Designing a nanobody against a thioredoxin domain

The surface this nanobody covers is a strand, a helical stretch and neighbouring loops of a thioredoxin domain-containing protein from Bacteria candidate phyla. All structures and binding changes here come from computation, not from laboratory measurement.

Target: MLLFFYGEECPHCHRMMPLLDRLEAEHSVKFQRLETWHNAENARKLKEYDPGGEKCGGVPFFFNINTQAFVCGEVAYEDLLPLIGDAEEADA

Starting nanobody: EVQLVESGGGLVQAGESLRLSCAASGSIEGINFMGWYRQPPGKQREGVAAIFNNGYAWYAESVKGRFAISKANAKNTVYLQMNSLRPEDTAVYYCKVNTNYDGYWGQGTQVTVSS

This is the structural model for those sequences.
């Protein structure tokens, strides 16, 4: 399962959204997209996956539950491929 | 100022092996992963392998079972062991350290596999 933590007003997060849309379509994967700046439950979930800010300390934050791999910040499309791993048909 | 220093490229025969190394000078903050990309002649650059901080290794389908990525525990150094090389593996290989604000690229090292 793939998670994307973001903030509604976060410009870097919004620049990543078209890249995620393309990645989901081309590789048959799905990100659970969790807004954290106005949603307290998702903000608590962010702290669960990034305790003490040790991984990213903020958004955008991309996380693969299966591999425990993560990517912080605004990255290029090809840099998301290692994050999704071999998930051509996994959990689609 | 971080610099990535690549080594280990060269000319080999099909079926042989090479080991690439990439060492970062200085400290790097905010690493997502370290990895290798390659640009074959006349083609776009493509991802080859990546290793994340937790040790998870990713491979492009074309190199799975033949290439192995690893990192040195004490330094930001990444290795690519390339076994059973094929002519289609011929490319300039680039080290990359992906970070949360741009990352760093090496200058590239040529790998040429003759048949």
């Amino acid at each position: 399962m793939l998670l994307f933590f973001y903030g509604e007003e976060c410009p870097h997060c919004h620049r990543m959204m078209p890249l995620l849309d393309r990645l989901e379509a081309e590789h048959s994967v799905k990100f659970q997209r969790l807004e954290t700046w106005h949603n307290a439950e998702n903000a608590r979930k962010l702290k669960e996956y990034d305790p003490g800010g040790e991984k990213c300390g903020g958004v955008p934050f991309f996380f693969n539950i299966n591999t425990q791999a993560f990517v912080c910040g605004e990255v290029a499309y090809e840099d998301l491929l290692p994050l999704i791993g071999d998930a051509e048909e996994a959990d689609a | 100022e971080v610099q990535l220093v690549e080594s280990g490229g060269g000319l080999v025969q099909a079926g042989e092996s090479l080991r690439l190394s990439c060492a970062a000078s200085g400290s790097i903050e905010g690493i997502n992963f370290m990895g290798w990309y390659r640009q074959p002649p006349g083609k776009q650059r493509e991802g080859v392998a990546a290793i994340f901080n937790n040790g998870y290794a990713w491979y492009a389908e074309s190199v799975k079972g033949r290439f192995a990525i690893s990192k040195a525990n004490a330094k930001n150094t990444v290795y690519l062991q390339m076994n059973s090389l094929r002519p289609e593996d011929t490319a300039v290989y680039y080290c990359k350290v992906n970070t949360n604000y741009d990352g760093y690229w090496g200058q590239g090292t040529q790998v040429t596999v003759s048949s």

Residues are numbered sequentially along each chain, without an antibody numbering scheme. Every substitution is in the binder and is made on the running best, initially the starting nanobody.

Problem 1. Predicted gain, loss or no change from Lys96→Glu? Solution. A large loss. The binder's Lys96, in CDR3, forms a salt bridge with the target's Asp79, whereas the variant cannot be placed reliably. Facing one carboxylate with another probably turns attraction into repulsion.

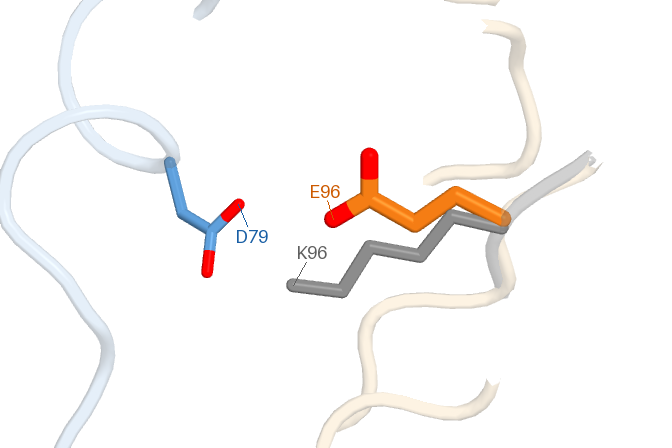
Lys96→Glu laid onto the earlier pose beside Asp79, with the old side chain gray, the new one orange and target residues blue. In every panel, a dashed line is a polar contact in that particular model; the description keeps to bonds found in a majority of the models.

Problem 2. Would Asn32→His, Trp58→Asn and Tyr59→Asp be worth keeping? Solution. No, predicted binding declines sharply, and no credible pose remains. Originally, Asn32 in CDR1 touches the target's Val71 and hydrogen-bonds to its Cys72 backbone, while Trp58 in CDR2 covers its Pro82 and Gly85. Tyr59 has no steady contact. The blame cannot be divided.

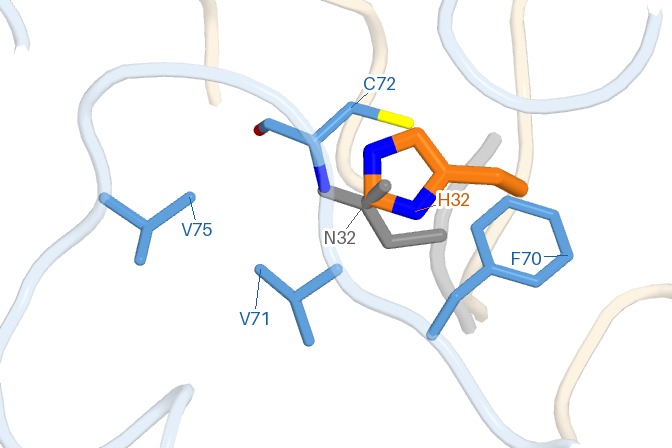
Asn32→His with target residues Phe70, Val71, Cys72 and Val75.

Problem 3. What consequence does Gly30→Arg have for binding? Solution. It is predicted to become stronger. Glycine at this CDR1 position has no steady partner, but arginine hydrogen-bonds to the target's Lys55 backbone. A long side chain rich in donors plausibly suits a loop's exposed carbonyls. This variant becomes the running best.

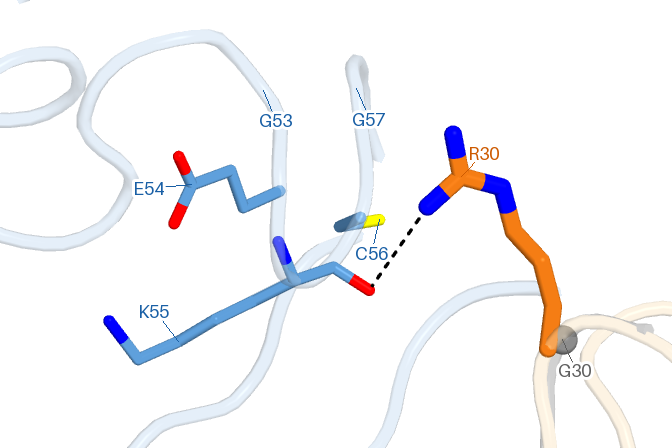
Gly30→Arg with the target loop from Gly53 to Gly57.

Problem 4. Predicted gain, loss or no change from Tyr56→Ile? Solution. A large loss. Tyr56 in CDR2 rests against the target's Thr67, and with isoleucine the docking becomes uncertain. A shorter, branched side chain may be a poor replacement for the flat ring.

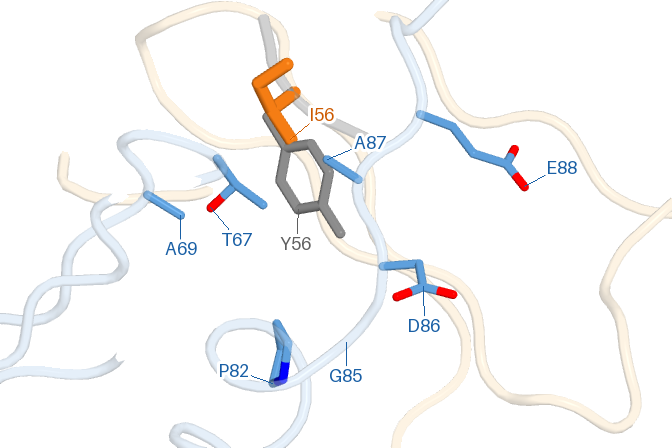
Tyr56→Ile with target residues including Thr67, Ala69 and Pro82.

Problem 5. If Phe33→Leu, Phe52→Asn and Asn54→Ala were adopted, would they be worth keeping? Solution. No, modelled binding falls steeply, leaving no dependable pose. The binder's phenylalanines share the target's Pro82, with Phe33 also touching Asp79 and Phe52 touching Ala69. Binder Asn54 bonds to the target backbone at Thr67 and Gln68. Lost aromatic packing, lost hydrogen bonding or both could be responsible.

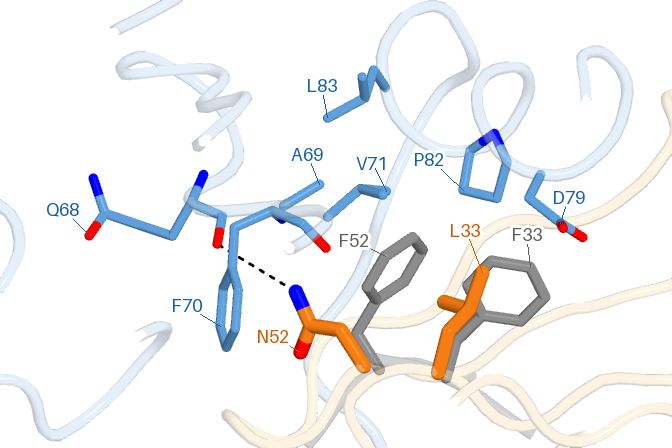
Phe52→Asn and Phe33→Leu with target residues including Ala69, Asp79 and Pro82.

Problem 6. What does Asn98→His do to binding? Solution. It is predicted to weaken. Like asparagine, histidine at this CDR3 position touches and hydrogen-bonds to the target's Asp79. Elsewhere, binder Asn32 trades the target's Val71 and Cys72 for Phe70, and the bond to the target's Lys55 backbone passes from Arg30 to Asn100. The bulkier ring may nudge its neighbours into a poorer fit.

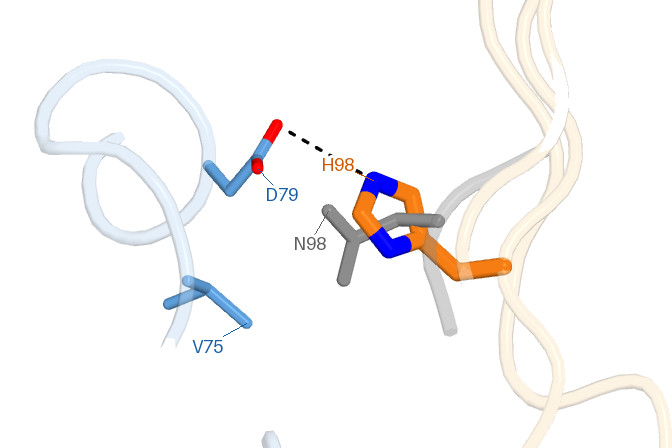
Asn98→His with target residues Val75 and Asp79.

Problem 7. Predicted gain, loss or no change from Tyr56→Gly, Asn98→Asp and Tyr101→Phe? Solution. A large loss, with no trustworthy placement. Glycine removes the ring beside the target's Thr67, and aspartate puts negative charge where asparagine bonded to its Asp79. Either could hurt, though neither is isolated. Binder Tyr101 only grazes the target's Glu74 beforehand.

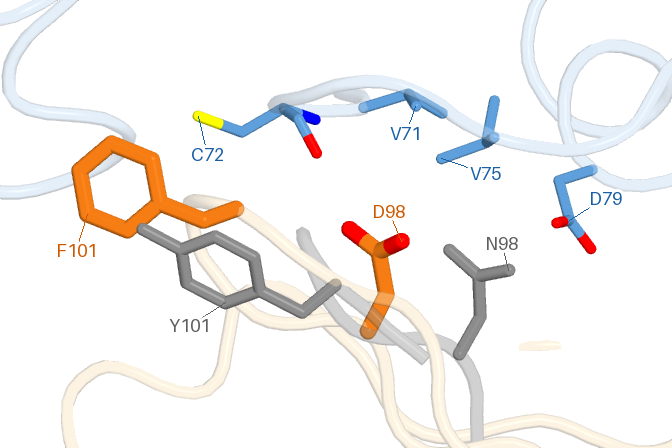
Asn98→Asp and Tyr101→Phe with target residues Val71, Cys72, Val75 and Asp79.

Problem 8. Would Ile28→Leu, Asn53→Pro and Asn98→Leu be worth keeping? Solution. Yes, predicted binding improves. Binder position 28 has no steady contact either way, and position 53 loses a faint touch on the target's Phe70. Leu98 gives up the hydrogen bond to the target's Asp79 but nestles against that residue, Val71 and Val75. Binder Asn32, Phe33 and Asn100 gain contacts with the target's Phe70, Val71 and Lys55 backbone respectively, while Asn54 releases the Gln68 backbone. Leucine meeting valines is an appealing explanation, but the credit stays shared. All three substitutions enter the running best.

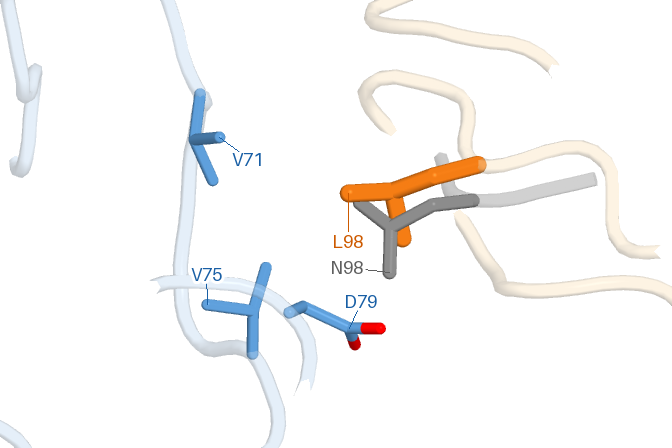
Asn98→Leu with target residues Val71, Val75 and Asp79.

Problem 9. What consequence does Asn32→Ile have for binding? Solution. It is predicted to become much weaker. Isoleucine still touches the target's Phe70 and Val71 and lies against Cys72, but the backbone hydrogen bond there disappears. Binder Phe33 and Leu98 also lose Val71, suggesting that asparagine helps hold both loops against the strand.

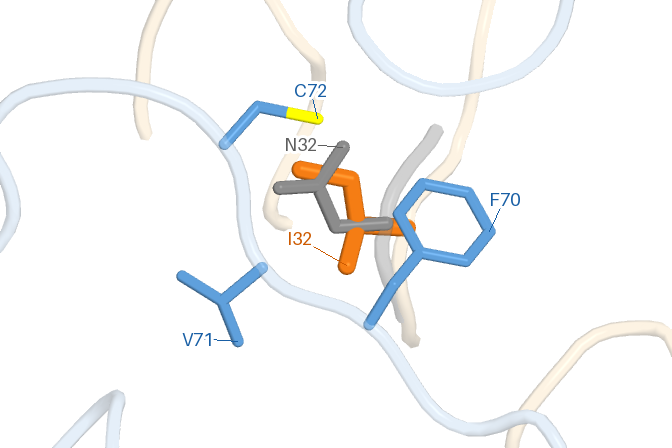
Asn32→Ile with target residues Phe70, Val71 and Cys72.

Problem 10. Predicted gain, loss or no change from Tyr56→Phe, Lys96→Tyr and Asn100→Asp? Solution. A large loss, and the pose is unresolved. In the running best, Tyr56 touches the target's Thr67 and Ala69, Lys96 pairs with its Asp79, and Asn100 touches its Cys72 and bonds to its Lys55 backbone. Removing the salt bridge is a plausible cause, but the other substitutions may contribute.

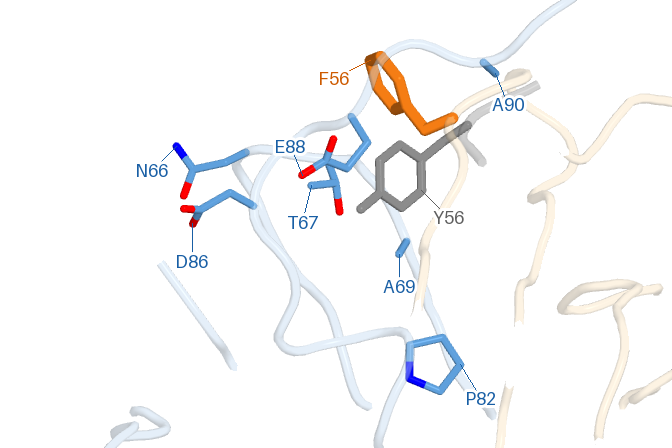
Tyr56→Phe with target residues including Thr67, Ala69 and Pro82.

Problem 11. If Arg30→Gly, Leu98→Asn and Asn100→Asp were adopted, would they be worth keeping? Solution. No, computed binding declines. Gly30 lacks arginine's backbone bonds, by now made to the target's Gly53 and Cys56. Asn98 regains the bond to the target's Asp79 but leaves its valines, and Asp100 loses the Lys55 backbone. The pose shifts: binder Asn54 recovers the target's Gln68, while Asn32 leaves Phe70 and Phe33 leaves Val71. Several losses probably add up.

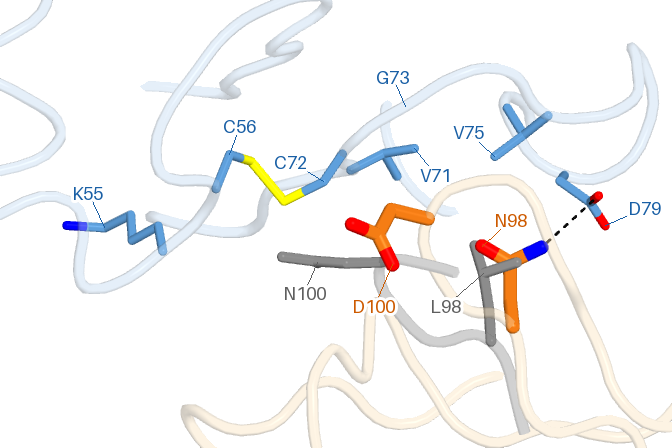
Leu98→Asn and Asn100→Asp with target residues including Lys55, Val71, Val75 and Asp79.

Problem 12. How does Asn32→Arg affect binding? Solution. It is predicted to weaken greatly. Arginine keeps the target's Phe70 but loses Val71 and the bond to the Cys72 backbone. Taken with the isoleucine result, this suggests the site needs a hydrogen-bonding group on a short side chain.

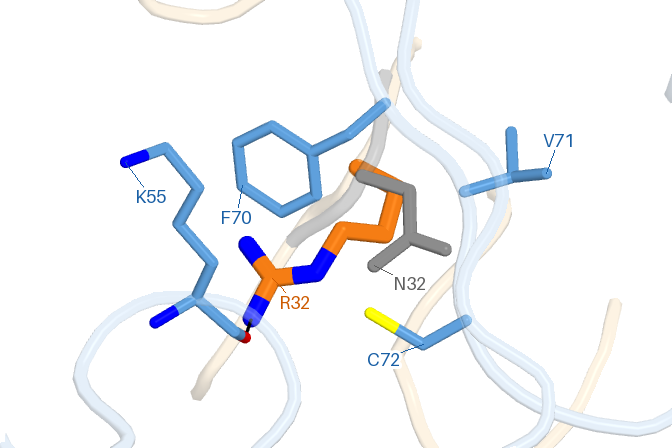
Asn32→Arg with target residues Lys55, Phe70, Val71 and Cys72.

Problem 13. Predicted gain, loss or no change from Arg30→Leu, Ala50→Arg and Asn100→Arg? Solution. A large loss, without a convincing pose. Leucine cannot supply Arg30's bonds to the target loop. The arginines add bulk where Ala50 meets the target's Pro82 and where Asn100 meets its Lys55 and Cys72. Crowding is possible, but no single cause is established.

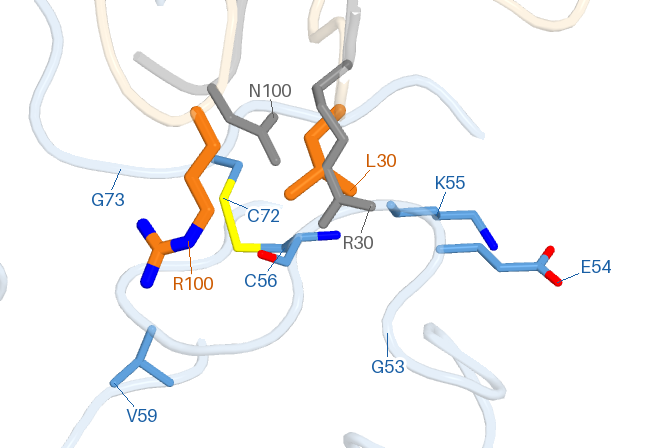
Asn100→Arg and Arg30→Leu with target residues including Gly53, Lys55, Cys56 and Cys72.

Problem 14. Would Asn100→Leu be worth keeping? Solution. No, predicted binding drops sharply. Leucine stays against the target's Cys72 but forfeits the bond to its Lys55 backbone, and binder Phe33 and Leu98 slip off its Val71. The polar amide at this CDR3 position appears to steady the nearby packing.

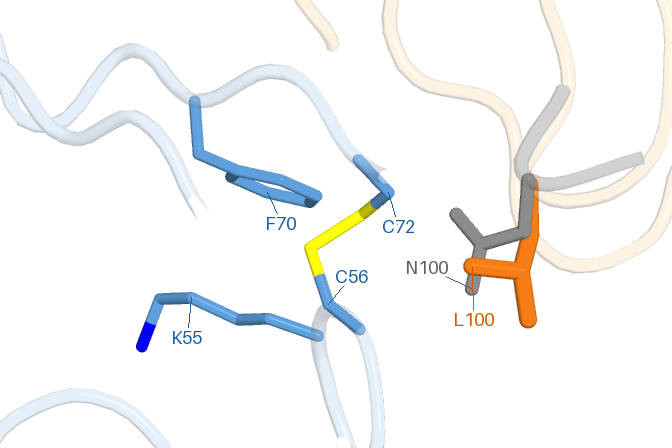
Asn100→Leu with target residues Lys55, Cys56, Phe70 and Cys72.

Problem 15. What consequence do Asn32→Tyr, Leu98→Ala and Asn100→Val have for binding? Solution. It is predicted to become far weaker, with no reliable docking. The variant replaces both asparagines that bond to the target's Cys72 and Lys55 backbone, and trims the leucine covering its valines. Their separate costs are unknown.

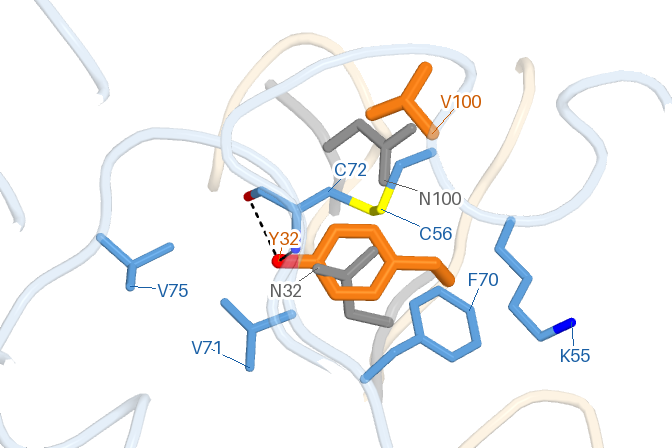
Asn32→Tyr and Asn100→Val with target residues including Lys55, Phe70, Val71 and Cys72.

Problem 16. Predicted gain, loss or no change from Asn100→Asp alone? Solution. A loss, though smaller than with leucine. Contact with the target's Cys72 survives, but the bond to its Lys55 backbone does not. Aspartate has asparagine's shape without its side-chain donor, which is probably what that backbone needs.

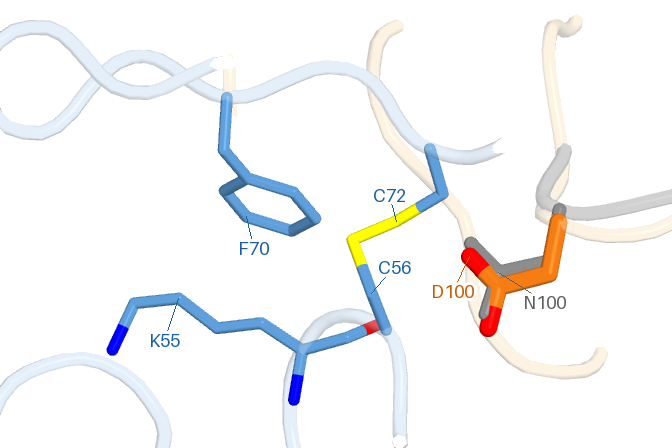
Asn100→Asp with target residues Lys55, Cys56, Phe70 and Cys72.

Problem 17. If Phe33→Lys, Phe52→Ile and Asn100→Trp were adopted, would they be worth keeping? Solution. No, expected binding declines steeply, and the binder's position is uncertain. Both phenylalanine rings on the target's Pro82 are removed, and a bulky indole replaces the amide beside its Lys55. Any of these could spoil the fit.

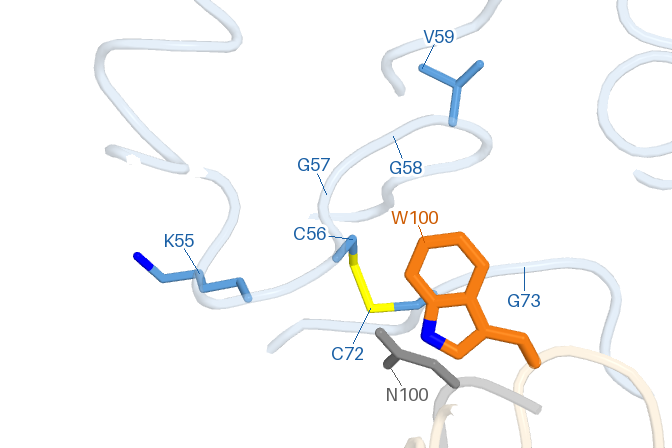
Asn100→Trp with target residues including Lys55, Cys56 and Cys72.

Problem 18. What does Phe33→Tyr do to binding? Solution. Predicted binding barely changes, and the running best stays. The ring still covers the target's Val71 and Pro82, and its packing on Asp79 becomes a backbone hydrogen bond. Meanwhile the binder's framework Tyr37 loses its own bond to Asp79, so the effects may cancel.

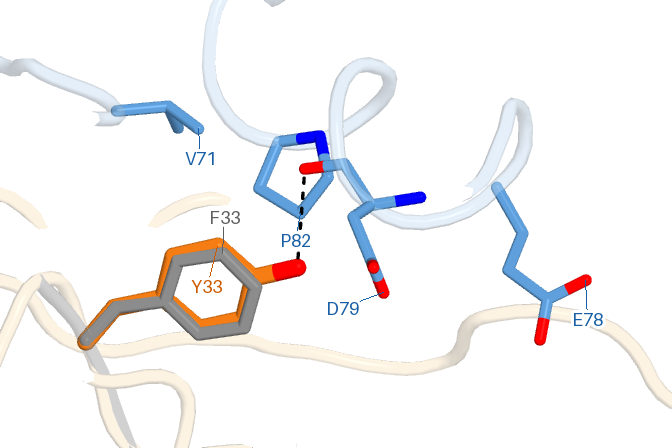
Phe33→Tyr with target residues Val71, Glu78, Asp79 and Pro82.

The best design overall is the variant from Problem 8, carrying Ile28→Leu, Gly30→Arg, Asn53→Pro and Asn98→Leu. Its interface is modelled with confidence, and it is predicted to bind far better than the start.

Final nanobody: EVQLVESGGGLVQAGESLRLSCAASGSLERINFMGWYRQPPGKQREGVAAIFPNGYAWYAESVKGRFAISKANAKNTVYLQMNSLRPEDTAVYYCKVLTNYDGYWGQGTQVTVSS

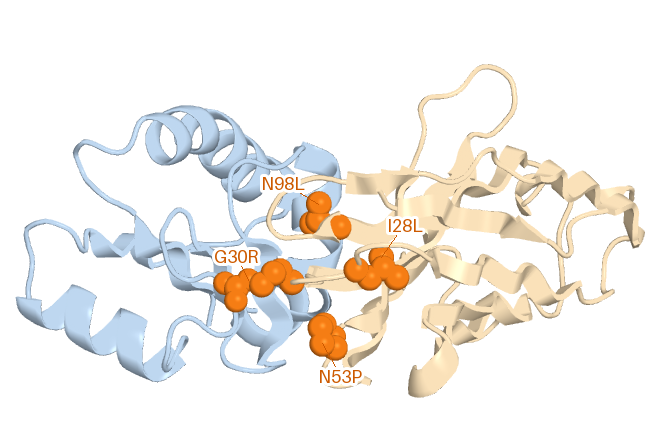
The final complex, with the target pale blue, the binder pale orange and side chains that differ from the start as orange spheres.

What does this target want from a binder? The predictions favor hydrogen bonds to its exposed backbone: a long arginine at binder position 30 for the loop around Gly53 and Cys56, and compact asparagines at 32 and 100 for Cys72 and Lys55. They also favor lysine at binder position 96 opposite the target's Asp79, and tyrosine at 56 beside its Thr67 and Ala69.

Around these anchors, the favored design lays nonpolar side chains on the target's Val71, Val75 and Pro82, using Leu98, Phe52, Trp58, a small Ala50 and either phenylalanine or tyrosine at 33. Support for Leu98, Phe52, Trp58 and Ala50 comes only from combined substitutions. The binder's Tyr37 bond to Asp79 and Lys64 salt bridge to Asp86 are present but never substituted.

The predictions argue against negative charge facing the target's Asp79, histidine at binder position 98, stripping aromatic rings from the interface, and exchanging the anchoring asparagines for greasy, oversized or acidic side chains.